The binder covered a largely nonpolar patch of β-sheet, together with the neighbouring loops and chain ends, on a DUF503 domain-containing protein from Chloroflexota.

Target sequence: MAIGLLTLHLSIPDCHSLKQKRSRVQPIIARLHREFNIAAAETGRLDQHEEALIQCAALSTNNGEVQAFLQKVVDFTASHWPDIEILQYRIECV

Starting design, a 64-residue minibinder: MSARERRHEEFARALLRLQQTGSDEARREVMRAWRKLTPAERARYETAAAVVMLARGRETPPNQ

Predicted starting complex, target first:
Amino acid sequence: MAIGLLTLHLSIPDCHSLKQKRSRVQPIIARLHREFNIAAAETGRLDQHEEALIQCAALSTNNGEVQAFLQKVVDFTASHWPDIEILQYRIECV
Amino acid sequence: MSARERRHEEFARALLRLQQTGSDEARREVMRAWRKLTPAERARYETAAAVVMLARGRETPPNQ
Repeated sequence: MAIGLLTLHLSIPDCHSLKQKRSRVQPIIARLHREFNIAAAETGRLDQHEEALIQCAALSTNNGEVQAFLQKVVDFTASHWPDIEILQYRIECV
Repeated sequence: MSARERRHEEFARALLRLQQTGSDEARREVMRAWRKLTPAERARYETAAAVVMLARGRETPPNQ
């Protein structure tokens, strides 16, 4: 069984407070959990209002399957929040 | 199957069950499997364990 980790580094334009950031980021996390039944959380850049680091964990039968699944999560995020930019992302098998 | 592979499979299976259920039983299973891991294996899996624990709105992941 393979364990995969996705790290999404997001830019949140025109975001001026941590309160505003949470209102922008929480819907993303909630939607990813519902859409993919995936563990997702904001794990970094918590003190920065214009950026977020979201990490997702997935488990599947093999490394290739978990990587393909996490790539779908990346593509979904990019398409459903066009006002948020994915600065970079990383998919790892652990 | 090597001991390393057996520890990996036990931990991964427990972590999947915790992700799926959020139950106290699954959490205990993860903790039990975690304690069998070597320090190097714990360092390897720490981030994934943390994400699952945070997503369930529970405790900070185990660091043992």

The binder's first helix lay against target Met1, Ile3 and Leu59, and hydrogen-bonded to the backbone of Met1 and Asn37. Its third helix ran from target Val94 across Leu5 and the Gln55–Ala57 stretch to Ala39 and Ala41. All structures and binding changes described here were computed, not measured.

## Trial 1: Along helix 3

Thr47His + Ala48His + Val51Asn + Ala55Leu changed the binder's sheet-facing side. Thr47 had rested on target Leu5, Ala48 had grazed target Ile3 and Ala57, Val51 had sat among target Ala39, Gln55, Cys56 and Ala57, and Ala55 had met target Ala39. The variant ranked far worse and could not be placed reliably. Larger, mostly polar side chains probably suited this close, greasy contact poorly.

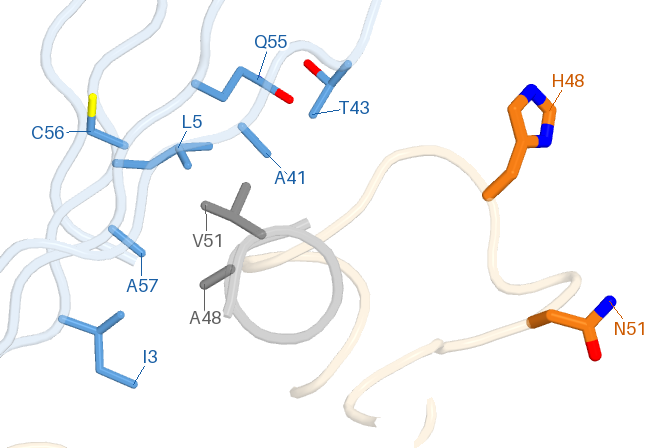
Val51Asn and Ala48His are overlaid on the parent's pose, with old side chains gray, new ones orange, and target residues including Ile3, Leu5 and Ala57 blue. Only one of the repeated predictions is pictured each time, with dashes for its possible hydrogen bonds; the discussion ignores those that don't recur across predictions.

## Trial 2: Facing the target's chain ends

In Arg13Met + Leu16Ile + Arg44Gln + Ala48Asp, Arg13 had brushed target Met1, Leu16 had covered target Met1 and Leu59, Arg44 had leaned on target Val94, and Ala48 had just reached target Ile3 and Ala57. Computed binding fell sharply, leaving no dependable pose. Burying aspartate against nonpolar residues was a plausible cause, though it was not tested alone.

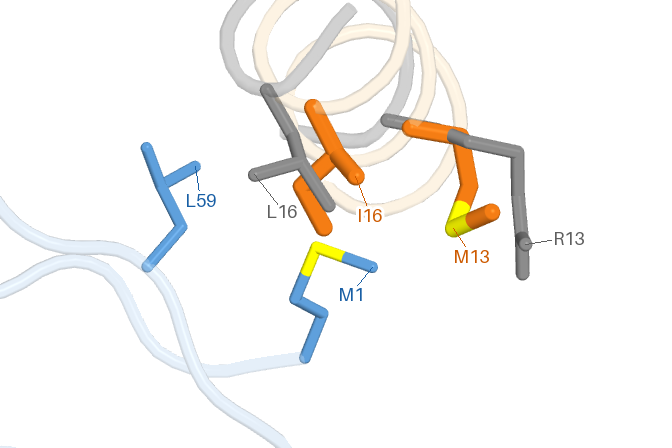
Leu16Ile and Arg13Met are superimposed on the parent's pose beside target Met1 and Leu59.

## Trial 3: Lysine at position 50

Ala50Lys replaced a helix 3 residue that had no persistent target contact. It came out ahead in the prediction and entered the parent sequence. The lysine found no lasting partner either, so the contacts did not explain the gain.

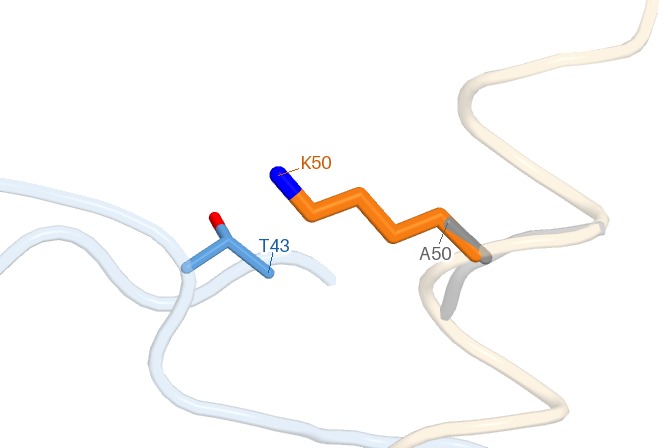
Ala50Lys is shown with target Thr43.

## Trial 4: Along helix 1

His8Val + Glu9Ile + Leu16Tyr altered three binder residues around target Met1. His8 and Glu9 had hydrogen-bonded to its backbone, while Glu9 and Leu16 lay against it; His8 also touched target Ile3, and Leu16 target Leu59. The modelled interface deteriorated. Val8 and Ile9 made no stable contacts, Tyr16 only skimmed target Leu59, and binder Phe11 lost target Ile3. Aliphatic side chains cannot supply those hydrogen bonds, which likely contributed.

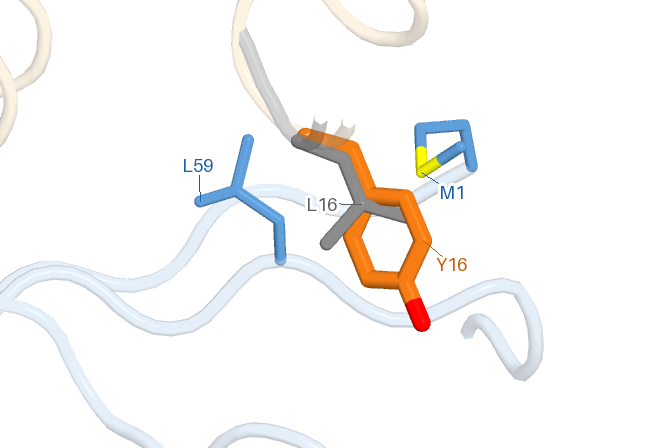
Leu16Tyr appears with target Met1 and Leu59.

## Trial 5: Over the target's alanines

Gln19Met + Val51Met + Leu54Gln came next. In this parent, Gln19 of helix 1 lay on target Ala39, Val51 spanned target Ala39 and Gln55–Ala57, and Leu54 covered target Ala41. The design ranked much worse, with no trustworthy placement. Methionine may have been too long for the space valine filled, and glutamine offered less nonpolar cover than leucine.

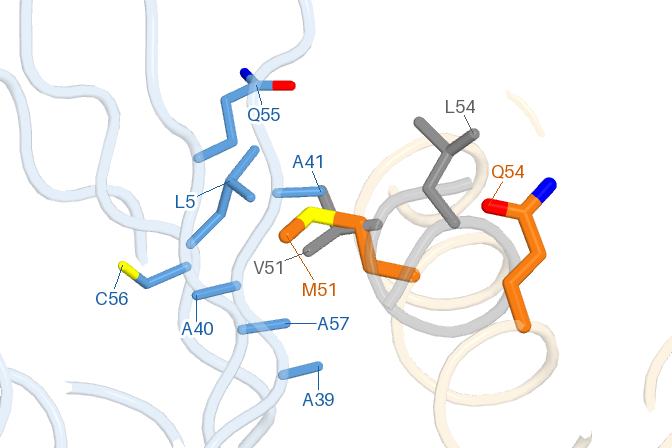
Val51Met and Leu54Gln are shown with target residues including Ala39, Ala41 and Cys56.

## Trial 6: Glycine at position 48

Ala48Gly removed the methyl group that lightly touched target Ile3 and Ala57. Computed binding dropped steeply, and the pose became uncertain. Glycine probably both loosened helix 3 and left a gap over the sheet, so even a light contact could mark a sensitive position.

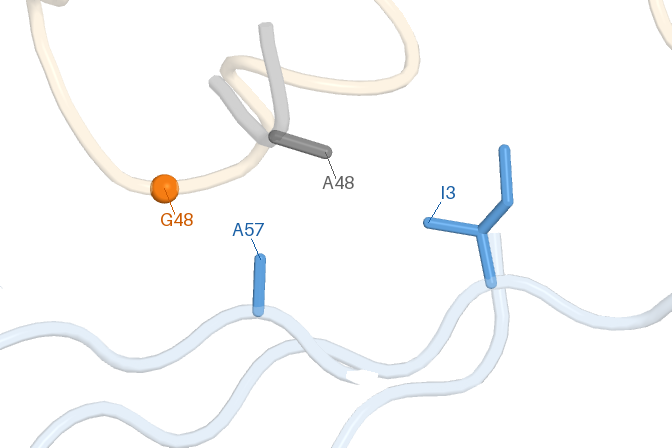
Ala48Gly is laid onto the parent's pose near target Ile3 and Ala57.

## Trial 7: Both contact helices

Arg13Met + Leu16Gly + Arg44Ile + Ala55Gly replaced, respectively, a glancing contact with target Met1 and firmer ones with target Met1 and Leu59, with Val94, and with Ala39. The variant finished far behind in the prediction, without a convincing bound arrangement. Two glycines likely cost packing and helix stability, although their share could not be separated from the rest.

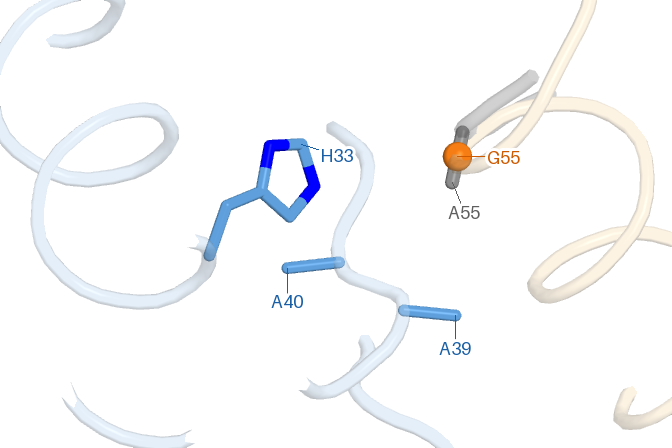
Ala55Gly appears with target His33, Ala39 and Ala40.

## Trial 8: Positions 8, 51 and 56

His8Trp + Val51Ser + Arg56His changed the histidine holding target Met1 and Ile3, the valine over target Ala39 and Gln55–Ala57, and an arginine that grazed target His33. The modelled interface deteriorated badly, and no reliable pose emerged. Serine, like asparagine and methionine before it, may have lacked the compact nonpolar shape that suited position 51.

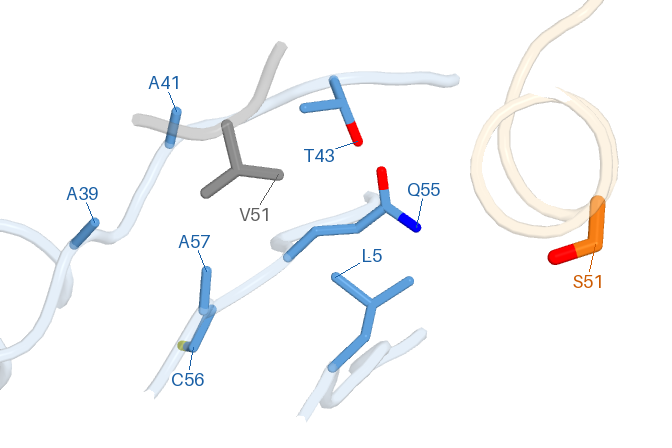
Val51Ser is overlaid on the parent's pose among target residues including Ala39, Gln55, Cys56 and Ala57.

## Trial 9: A leucine and two acids

Of the residues changed by Gln19Leu + Ala43Glu + Pro61Asp, only Gln19 had consistently touched the target, at Ala39. This combination ranked better and became the parent sequence. Leu19 lay against target Asn37, Ile38 and Ala39, while Glu43 in helix 3 and Asp61 in the tail made no regular contact. Broader nonpolar packing was the likeliest explanation, though the added charges could have mattered.

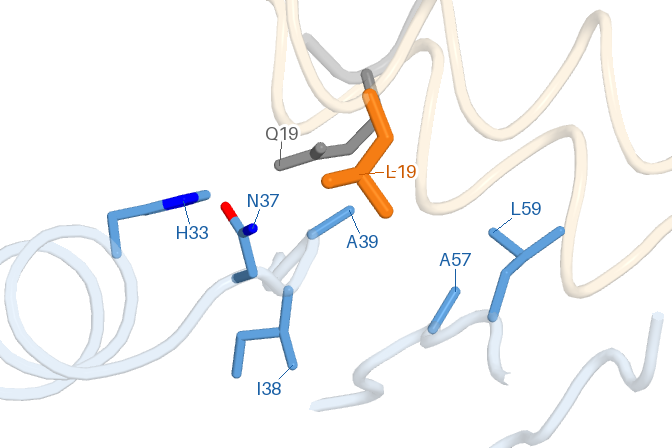
Gln19Leu is shown with target residues including Asn37, Ile38 and Ala39.

## Trial 10: Aromatic exchanges

Before His8Trp + Arg13Trp + Tyr45Ile + Leu54Tyr, His8 had engaged target Met1 and Ile3, Arg13 target Met1, Tyr45 target Ile3 and Val94, and Leu54 target Ala41. Computed binding went down a long way. Trp8 now met target Val94 instead, and Trp13 touched target Met1 and Thr61. Ile45 and Tyr54 kept their predecessors' partners, but binder Phe11 left target Ile3. Losing the His8 hydrogen bond while adding bulk may have unsettled helix 1.

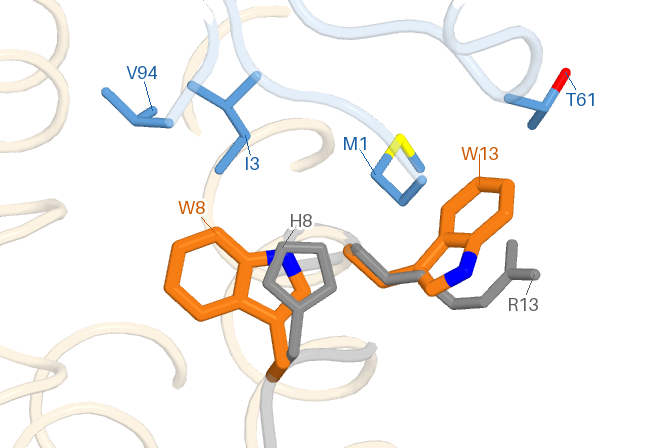
His8Trp and Arg13Trp appear with target Met1, Ile3, Thr61 and Val94.

## Trial 11: Glutamate at position 47

Thr47Glu changed only the helix 3 residue resting on target Leu5. It ranked far worse, and the binder could no longer be positioned with confidence. A longer, charged side chain presumably paid heavily for shedding water beside that leucine.

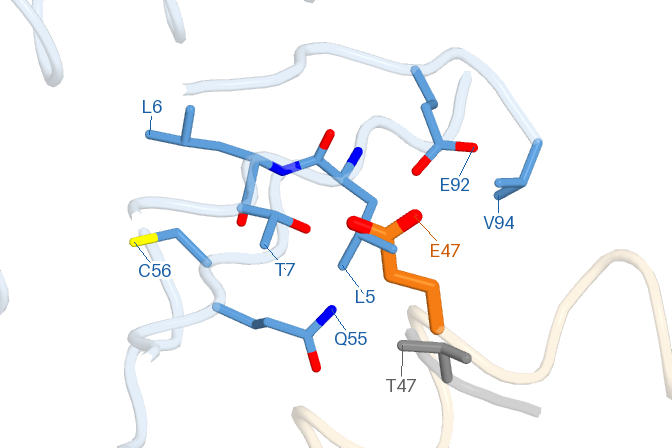
Thr47Glu is superimposed on the parent's pose near target residues including Leu5, Gln55 and Glu92.

## Trial 12: Positions 13, 51 and 55

With Arg13Leu + Val51Asn + Ala55His, the contacts in question were Arg13 on target Met1, Val51 on target Ala39 and Gln55–Ala57, and Ala55 on target Ala39. The prediction put this variant far behind and offered no secure pose. Polar groups over the target's alanines were again a likely liability.

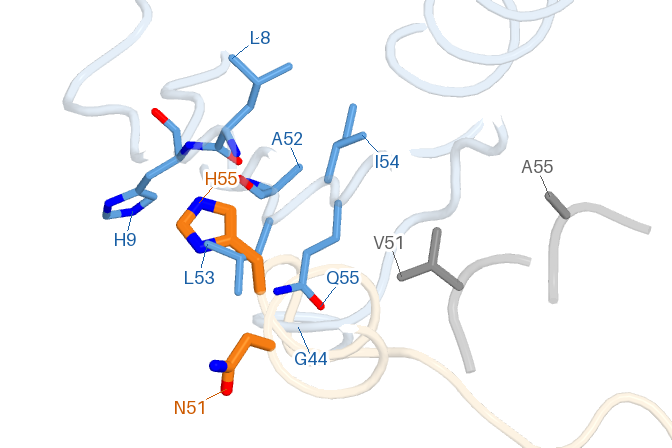
Val51Asn and Ala55His are laid onto the parent's pose, with target residues including Leu53, Ile54 and Gln55.

## Trial 13: Leucine at position 45

Tyr45Leu removed a helix 3 ring lying against target Ile3 and Val94. The ranking was essentially unchanged, and the parent sequence was kept. Leu45 retained only target Val94, and binder His8 and Phe11 also lost target Ile3. Apparently a smaller nonpolar residue sufficed here.

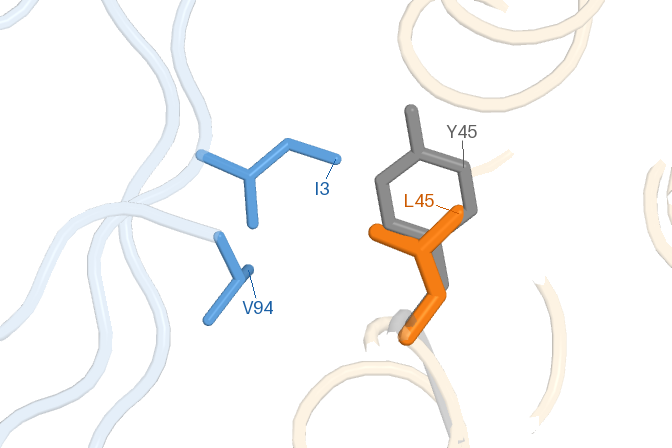
Tyr45Leu is shown with target Ile3 and Val94.

## Trial 14: Proline at position 24

Asp24Pro altered a helix 2 residue with no regular partner on the target. Computed binding stayed about level, and the mutation was not carried forward. Proline likewise remained clear of the interface, probably explaining the indifference.

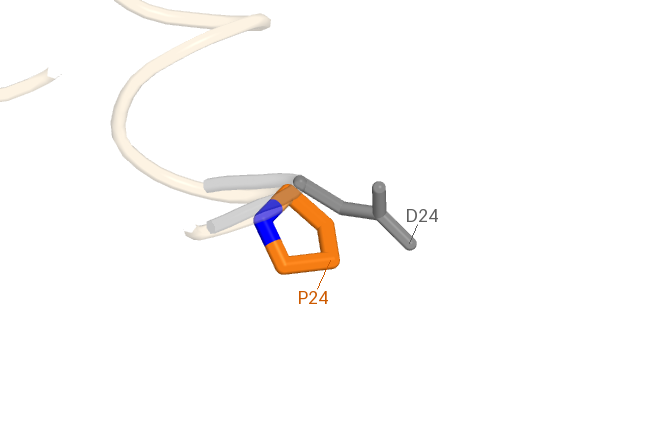
Asp24Pro is shown with no target residue near enough to draw.

## Trial 15: Positions 19, 48, 56 and 60

In Leu19Met + Ala48Val + Arg56Asn + Thr60Phe, Leu19 had covered target Asn37–Ala39 and Ala48 had skimmed target Ile3, Leu5, Ala57 and Val94; the other two had no sustained contact. The modelled interface improved, and all four entered the parent sequence.

Val48 settled against target Ile3, Leu5 and Val94, and Met19 against target Ile38, Ala39 and Leu59, while Asn56 and Phe60 stayed unengaged. Binder Ala55 gained target Ala40, whereas binder Phe11, Leu16 and Val51 lost target Ile3, Leu59 and Ala57, respectively. Valine plausibly filled spare nonpolar space, but no mutation could be credited alone.

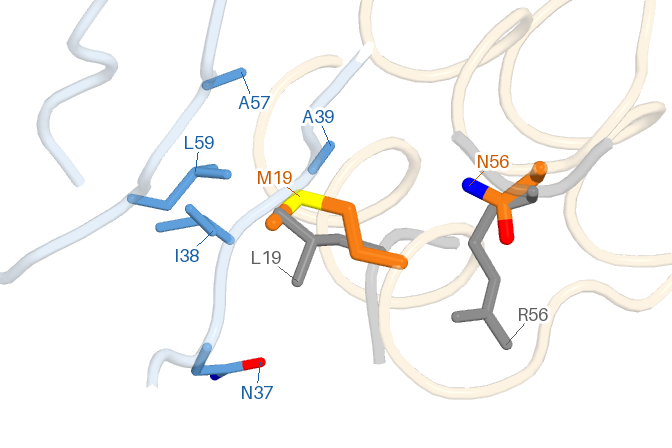
Leu19Met and Arg56Asn appear with target residues including Ile38, Ala39 and Leu59.

## Trial 16: Positions 13, 15 and 54

Arg13Met + Leu15Phe + Leu54Thr replaced three light contacts: Arg13 with target Met1, Leu15 with target Ile3, and Leu54 with target Ala41 and Thr43. The variant ranked much worse. Phe15 reached target Ala57 and Leu59, Thr54 met target Ala41, and binder Phe11 regained target Ile3. However, Met13 had no stable partner, binder Ala12 and Leu16 lost target Met1, and binder Met19 lost target Leu59. The new ring may have levered helix 1 out of position.

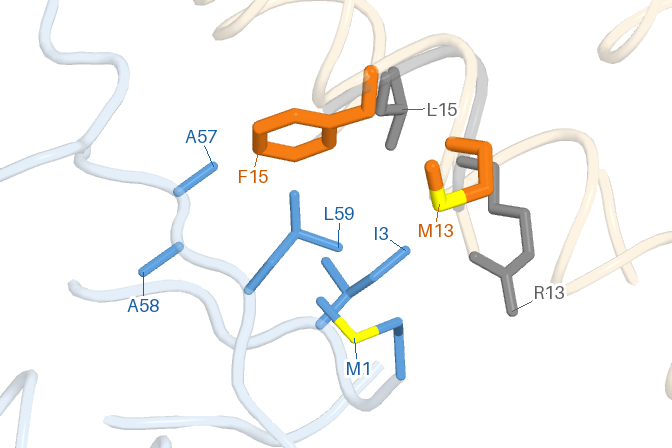
Leu15Phe and Arg13Met are shown with target residues including Met1, Ala57 and Leu59.

## What the predictions favored

The best design came from trial 15 and ranked far better than the start, with a confidently predicted interface. It carried Gln19Met + Ala43Glu + Ala48Val + Ala50Lys + Arg56Asn + Thr60Phe + Pro61Asp.

Final sequence: MSARERRHEEFARALLRLMQTGSDEARREVMRAWRKLTPAERERYETVAKVVMLANGREFDPNQ

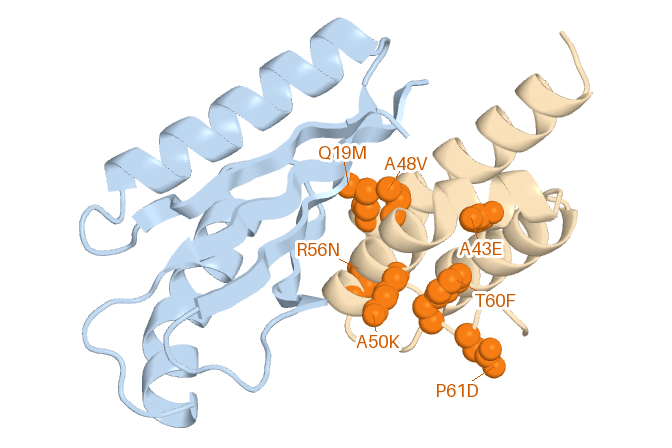
The final complex is shown with the target pale blue, the binder pale orange, and side chains that differ from the start as orange spheres.

Over the sheet, the predictions favored compact, uncharged binder side chains: Thr47 on target Leu5, Val48 among target Ile3, Leu5 and Val94, and Val51, Val52 and Ala55 around target Ala39. Binder Arg44 hydrogen-bonded to the backbone of target Val94, beside a tyrosine or leucine at binder position 45. On helix 1, they favored His8 and Glu9 bonding to the backbone of target Met1, Ala12 and Leu16 enclosing that residue, and leucine or methionine at position 19 against target Ile38 and Ala39.

They disfavored glutamate at binder position 47 and glycine at 48, each tested alone. Combined mutations also argued, less directly, against polar or bulky residues at 48, 51 and 55, against giving up the hydrogen bonds to target Met1, and against adding large rings to the contact face of helix 1.